# Minibinder mutations against an ImmA/IrrE family metallo-endopeptidase

This site on the *Limosilactobacillus reuteri* ImmA/IrrE family metallo-endopeptidase posed a problem of mixed chemistry: a helical binder had to fit strands and loops where nonpolar side chains lay among charged groups and exposed backbone. All structures and outcomes here were computed rather than measured, so every effect on binding is a prediction.

Target sequence: MDNVINYLLNYATKHNIRYKLTEALPSSFPSCAFPKSRRVMINMKWRNPHELPFQIAHELGHVLNGDNGVRYYESFPTRSKTEYQANLTGIRLLLKFCADNDINVDNPISFAERFGIPEYLENAVAYEMKGISQ

Starting binder: SKKEIEAYAAALEIVSEAETLEEALELSEKAKRKIGLSEKTIKSYLKSVKFMFLFVSGQEKNQ

Structure prediction before any mutation:
């Protein structure tokens, strides 16, 4: 089990978010969030397992942000402000993981690659990294 | 694919709104038959709908 995935799942527990790690869904089904019930479902069979850290962080973001309706992860750009805010919350969670584990975060591209963050969000990563100024 | 994502999104809406497992399965089956999917494909999606509904409703079995 990846150290970052364990961190995110512990974070979920601390914030009263229930999660299910499942291999029972098709590999084409992205992870999803049910914010009303404070639950996230994580598809461990997701076809791109490298994307799981950010996918988990993004779905937790929907619950933490109090979003309406059911949500599922999309790796494409969208015009949805709700999706973008979940992306930002997810990025902040991953930055917090790095800070709590003394991991140096000085390159937004390598950070995005490490946690499976889509390339179109690299500028958002850079912006959030500046916000945590060492 | 786009059709797979739309089918998944529809299943999530049904799962989040249905009051009973039977309701979730009926609505999902009706929607998939309207599209003309094969019986095998419909059966596979209904298994996923059941799994997701039981998790969301807190009725999942220990497995």
């Amino acid at each position: 089990m990846d150290n970052v995935i364990n961190y995110l799942l512990n974070y979920a527990t601390k914030h009263n978010i229930r999660y299910k790690l499942t291999e029972a869904l098709p590999s084409s089904f992205p992870s999803c969030a049910f914010p009303k019930s404070r639950r996230v479902m994580i598809n461990m069979k997701w076809r791109n397992p490298h994307e799981l850290p950010f996918q988990i962080a993004h779905e937790l973001g929907h619950v933490l942000n109090g979003d309406n309706g059911v949500r599922y992860y999309e790796s494409f750009p969208t015009r949805s402000k709700t999706e973008y805010q979940a992306n930002l919350t997810g990025i902040r969670l991953l930055l917090k993981f790095c800070a709590d584990n003394d991991i140096n975060v000085d390159n937004p591209i390598s950070f995005a690659e490490r946690f499976g963050i889509p390339e179109y969000l690299e500028n958002a990563v850079a912006y959030e990294m500046k916000g945590i100024s060492q | 694919s786009k059709k797979e994502i739309e089918a998944y999104a529809a299943a999530l809406e049904i799962v989040s709104e249905a009051e009973t497992l039977e309701e979730a399965l009926e609505l999902s089956e009706k929607a998939k038959r309207k599209i003309g999917l094969s019986e095998k494909t419909i059966k596979s999606y209904l298994k996923s709908v059941k799994f997701m509904f039981l998790f969301v409703s807190g009725q999942e079995k220990n497995q």

Binder helix 1 set Tyr8 and Leu12 against the target region around Phe29, Phe34 and Tyr72. Helix 3 brought Phe51, Met52 and Phe55 to the strands around target Met41, and binder Glu60 formed a salt bridge with target Lys20. Each mutant was made from the reference, the best design so far, and its mutations were carried forward only if it scored above that reference.

## Y8W/V15M

Y8W/V15M scored below the reference. Binder Tyr8 had contacted target Phe29, Pro30 and Tyr72 and hydrogen-bonded to the Pro30 backbone, while binder Val15 grazed target Phe34. The mutant could not be placed reliably, so its contacts offered no explanation.

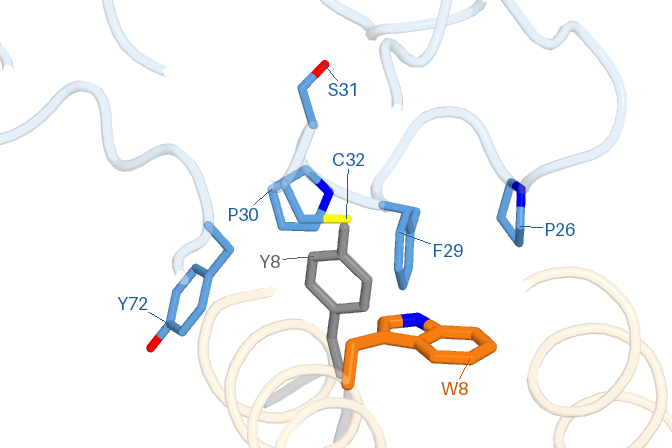
Y8W near target Phe29, Pro30 and Tyr72, with the old side chain gray, the new one orange and target residues blue. Only one of the repeated predictions is pictured each time, with dashes for its possible hydrogen bonds; some don't hold up in repeat predictions, and the text doesn't count them.

## F51N/M52W

F51N/M52W left computed binding about level. Binder Asn51 gave up the phenylalanine's contacts with target Lys20, Thr22, Ala24 and Met41, while Trp52 kept target Met41 and added Leu25. The larger ring may have offset the loss next door.

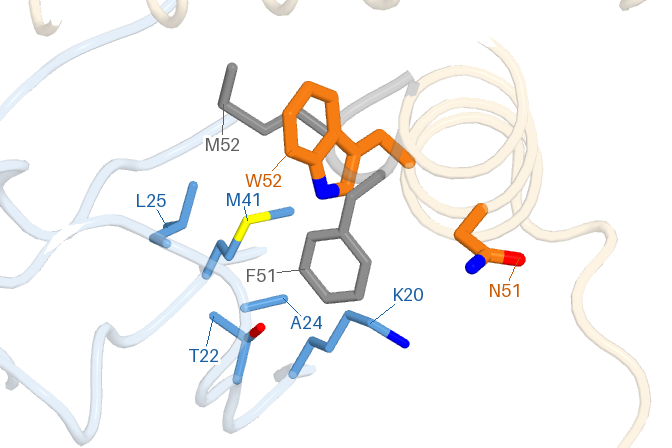
F51N/M52W near target Lys20, Thr22, Leu25 and Met41.

## A11I/F51Y

The calculation favored A11I/F51Y, which became the reference. Binder Tyr51 kept the ring's contacts and added a hydrogen bond to target Thr22. Binder Ile11 brushed target Phe29, where alanine had made no lasting contact. Either mutation could have contributed.

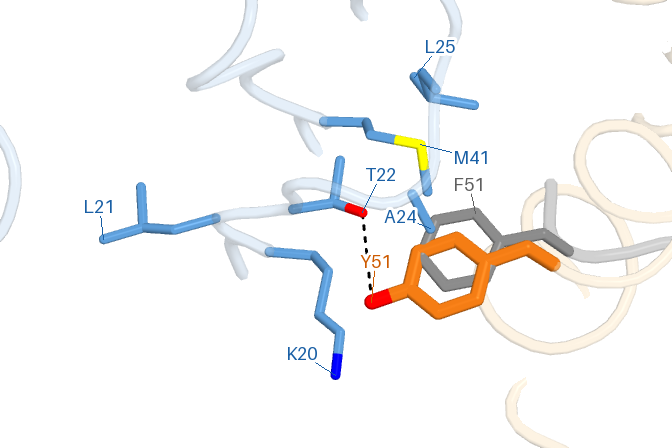
F51Y among target Lys20, Thr22, Ala24 and Met41.

## Y8W/Y51L

Y8W/Y51L scored about even with the reference. Binder Trp8 lost the hydrogen bond to target Pro30 but reached Cys32. Binder Leu51 kept only target Thr22 and Met41, without a hydrogen bond. The contacts did not clearly explain why these losses were tolerated.

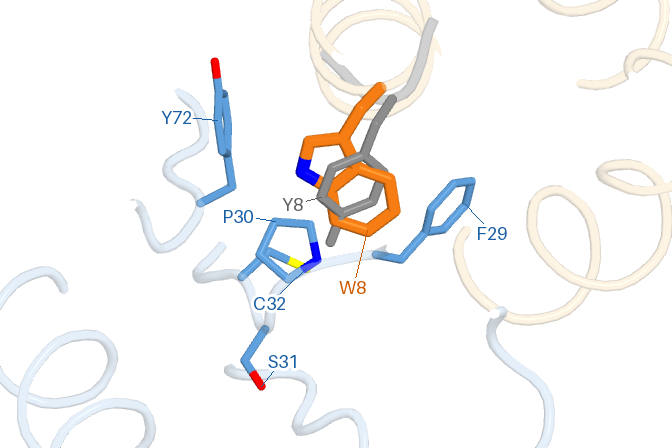
Y8W beside target Phe29, Pro30, Cys32 and Tyr72.

## E4I/S48Y

Computed binding went up with E4I/S48Y, and both mutations were kept. Binder Ser48 had only skimmed the target loop, whereas tyrosine lay against its Leu25, Pro26 and Phe29. Binder position 4 remained marginal. Covering this nonpolar patch was the likelier cause, though neither mutation was tested alone.

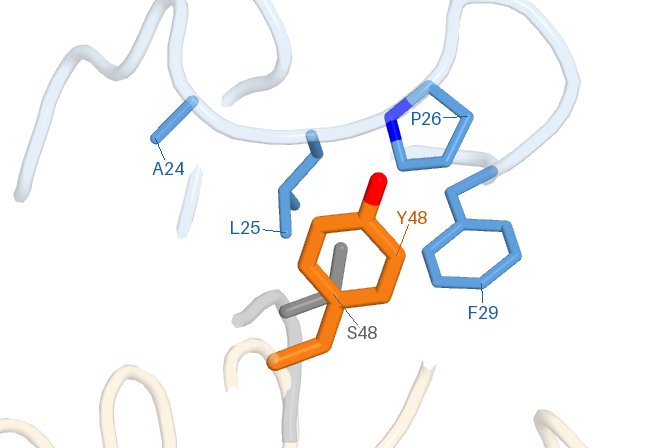
S48Y beside target Ala24, Leu25, Pro26 and Phe29.

## I5L/M52L/E60D

I5L/M52L/E60D was comparable to the reference by the score. Binder Leu52 retained target Phe29 and Met41, and Asp60 retained the salt bridge to target Lys20, as suits conservative replacements. Binder Leu5 sat more loosely against target Tyr72, amid other gains and losses along helix 1.

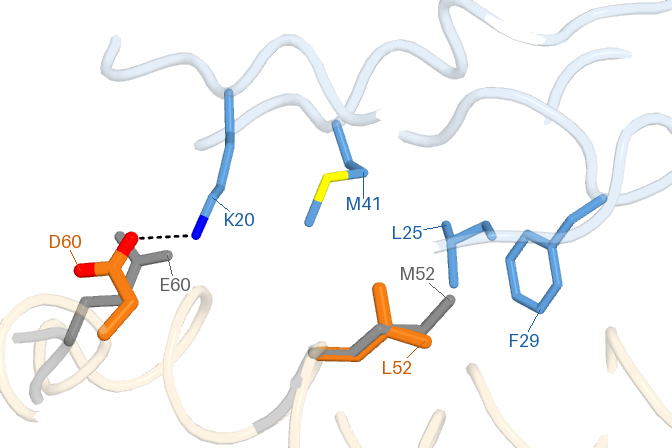
M52L/E60D with target Lys20, Phe29 and Met41.

## A9P/L12K/Y51T

A9P/L12K/Y51T was far inferior by the score. Binder Lys12 lost target Val70 and Tyr72 and brought a charge beside Cys32 and Phe34. Binder Thr51 hardly reached the surface tyrosine had covered. Pro9 made no lasting target contact and may have distorted helix 1, so all three mutations were suspect.

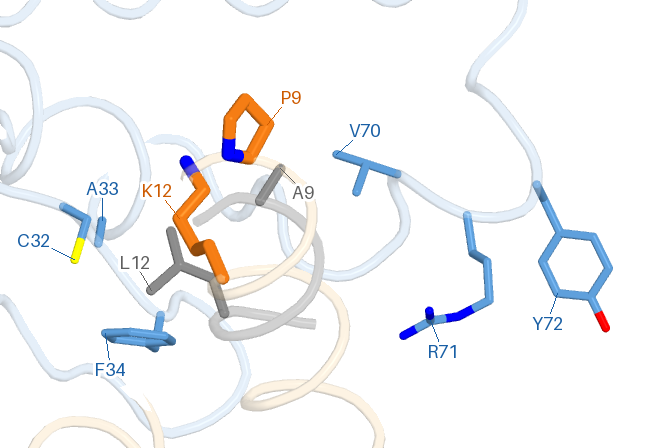
A9P/L12K near target Cys32, Phe34, Val70 and Tyr72.

## K32F/Y48F/Y51F

K32F/Y48F/Y51F was expected to be a stronger binder and became the reference. Binder Phe48 kept the same loop contacts, while Phe51 lost target Leu25 and the Thr22 hydrogen bond. Binder position 32, on helix 2, had no stable target contact before or after. Although binder Ile4 settled against target Phe29, the contacts did not readily explain the gain.

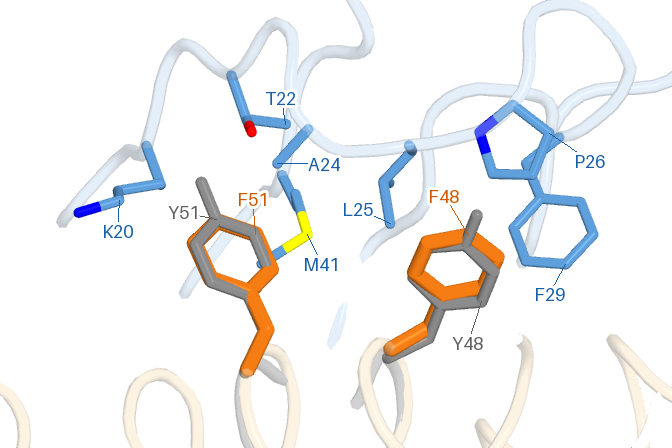
Y48F/Y51F near target Thr22, Leu25, Phe29 and Met41.

## L12F/F51L

Computed binding hardly moved with L12F/F51L. Binder Phe12 exchanged target Phe34 for Phe29 and Pro30, keeping its other partners. Binder Leu51 touched only target Lys20 and Leu25. Both positions apparently had room for other sizable nonpolar side chains.

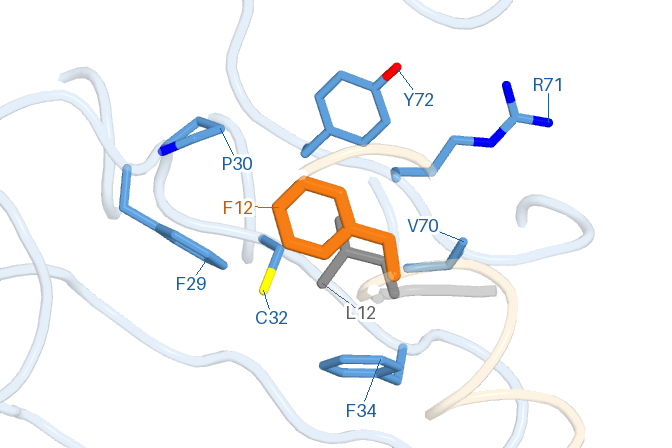
L12F among target Phe29, Cys32, Phe34 and Tyr72.

## I5E/F55L

The calculation strongly disfavored I5E/F55L. Binder Leu55 kept its backbone hydrogen bond to target Arg39 but lost the ring's packing against Tyr19, Arg39 and Val40. Binder Glu5 replaced a contact with target Tyr72 by a negative charge near Glu74. Repulsion and reduced strand coverage probably both mattered.

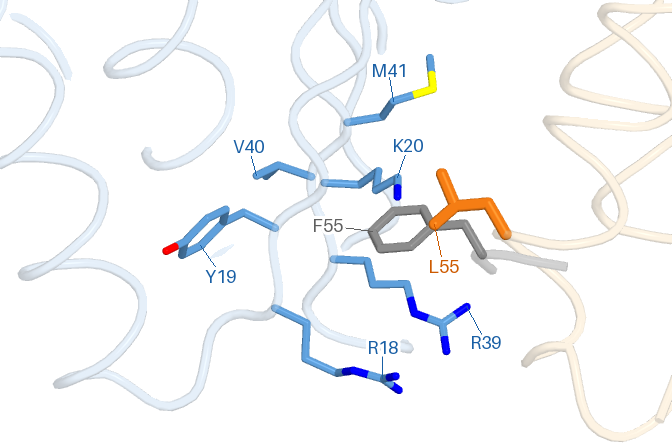
F55L beside target Tyr19, Lys20, Arg39, Val40 and Met41.

## A9E/M52V

With A9E/M52V, computed binding went down. Binder Glu9 gained a hydrogen bond to target Tyr72, but binder Ile5 lost contact with that ring. The shorter Val52 kept target Met41 and lost Leu25, suggesting that reach mattered there.

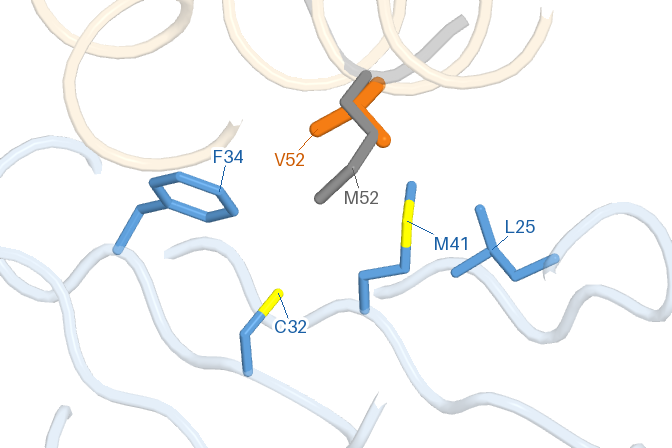
M52V near target Leu25, Phe34 and Met41.

## L12I/M52Q

L12I/M52Q was expected to be a weaker binder. Binder Ile12 lost target Cys32, and binder Gln52 lost target Leu25. Isoleucine's branching near the backbone and glutamine's polar amide may each have fitted this nonpolar surface less well.

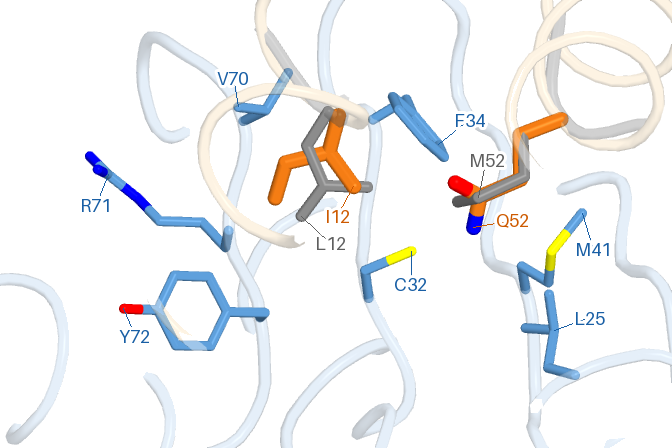
L12I/M52Q with target Leu25, Cys32, Phe34 and Met41.

## F48Y/M52Y/E60D

F48Y/M52Y/E60D scored above the reference and replaced it. Binder Tyr52 held methionine's contacts with target Leu25 and Met41 and added Phe29 and Phe34, bridging loop and strands. Binder Tyr48 and Asp60 kept their predecessors' partners. This pointed to the ring at position 52, although no mutant isolated it.

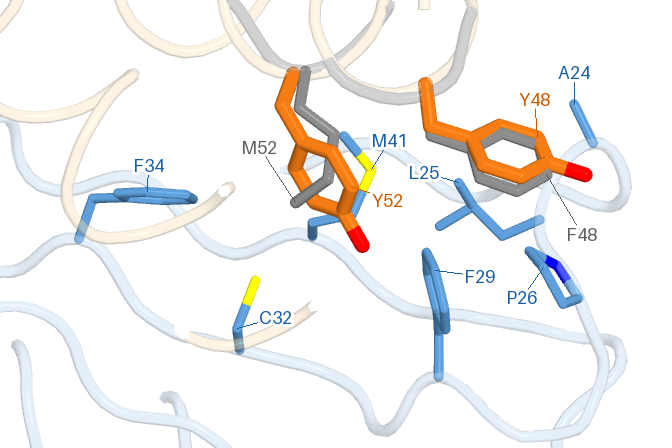
F48Y/M52Y among target Leu25, Phe29, Phe34 and Met41.

## I4N/L12R/Y45E

Computed binding went down sharply for I4N/L12R/Y45E. Binder Arg12 kept only target Cys32, losing Phe34, Val70 and Tyr72. Binder Glu45 scarcely met target Phe29, against which tyrosine had rested, and binder Asn4 made no lasting contact. As with lysine earlier, a charge at position 12 seemed poorly suited to its hydrophobic neighbors.

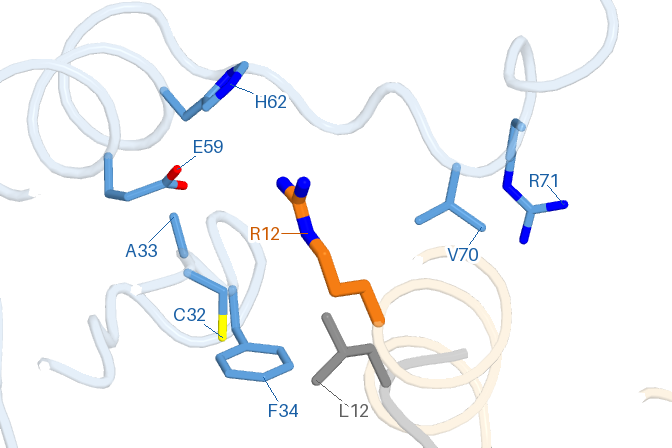
L12R near target Cys32, Phe34 and Val70.

## Y48R/F55Y

Y48R/F55Y scored far below the reference. Binder Arg48 lost target Leu25. Binder Tyr55 gained target Phe34 and a hydrogen bond to the Val40 backbone, but lost packing against Tyr19 and Val40. Helix 1 also shed contacts. Burying a charge or a hydroxyl may have cost more than the new bond returned.

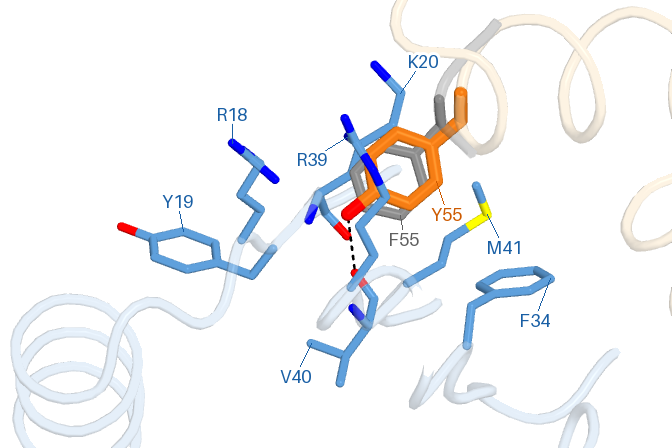
F55Y beside target Tyr19, Phe34, Arg39 and Val40.

## I4V/Y48R

I4V/Y48R was heavily disfavored by the calculation. Binder Val4 reached target Pro26, but Arg48 left the target's Leu25, Pro26 and Phe29 patch and merely grazed Ala24. Two large drops sharing Y48R suggested that arginine was a poor substitute for the ring.

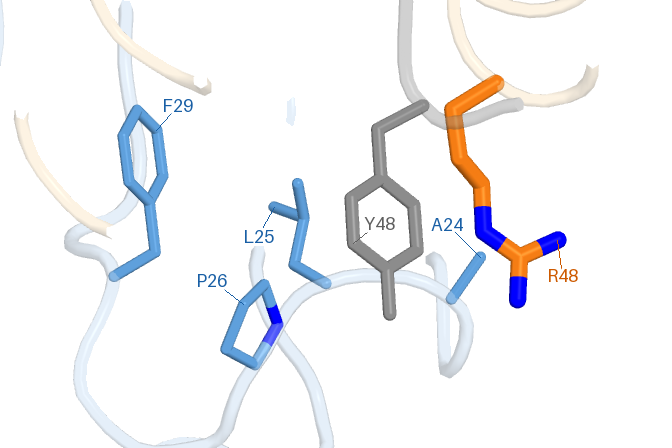
Y48R near target Ala24, Leu25, Pro26 and Phe29.

## Y8Q/F51Y/V56I

Y8Q/F51Y/V56I was expected to be a much weaker binder. Binder Gln8 hydrogen-bonded to target Ser28 but lost Pro30 and Tyr72. Binder Tyr51 regained its bond to target Thr22, and Ile56 still met target Phe34. Since tyrosine at 51 had been tolerated earlier, losing the ring at 8 was the likeliest cause.

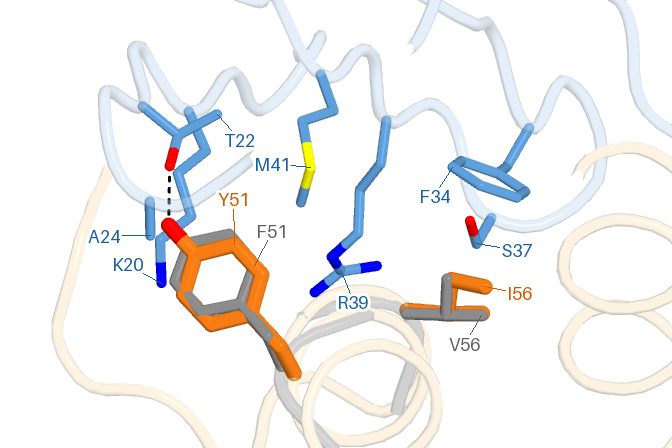
F51Y/V56I with target Thr22, Phe34 and Met41.

## E4I/A11I/K32F/S48Y/M52Y/E60D

The best design overall came from the F48Y/M52Y/E60D mutant and differed from the start by E4I/A11I/K32F/S48Y/M52Y/E60D. It was far superior to the start by the score, with a confidently predicted interface.

Final binder: SKKIIEAYAAILEIVSEAETLEEALELSEKAFRKIGLSEKTIKSYLKYVKFYFLFVSGQDKNQ

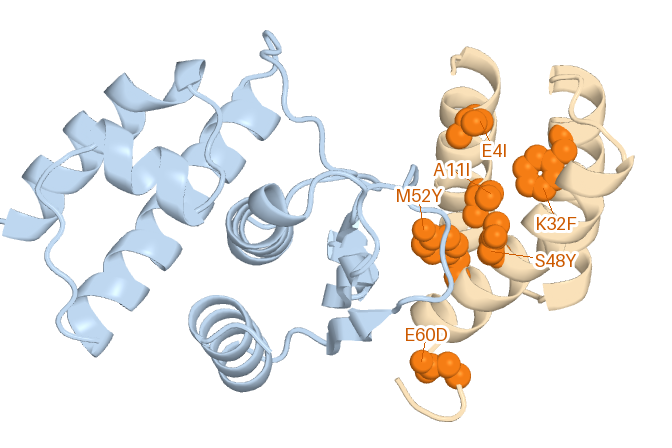
The final complex, with the target pale blue, the binder pale orange and side chains that differ from the start as orange spheres.

## What the predictions favored

The predictions favored a broad aromatic and nonpolar face, though each preference was inferred from combined mutations. On binder helix 1, they favored an aromatic ring at position 8 against target Phe29, Pro30 and Tyr72, and leucine or phenylalanine at 12 beside target Cys32 and Val70.

On helix 3, they favored tyrosine or phenylalanine at 48 over target Leu25, Pro26 and Phe29, a large side chain such as tyrosine at 52 spanning target Leu25 and Met41, and phenylalanine at 55 on the strands. Position 51 was aromatic in every reference but more forgiving. Either acidic residue at 60 paired with target Lys20.

The mutations to avoid, by these predictions, were positive charges at 12 or 48, loss of the ring at 8, replacement of Phe55, and valine or glutamine at 52. Proline within helix 1 and glutamate at 5 or 45 were also suspect. New hydrogen bonds did not appear to repay lost nonpolar packing.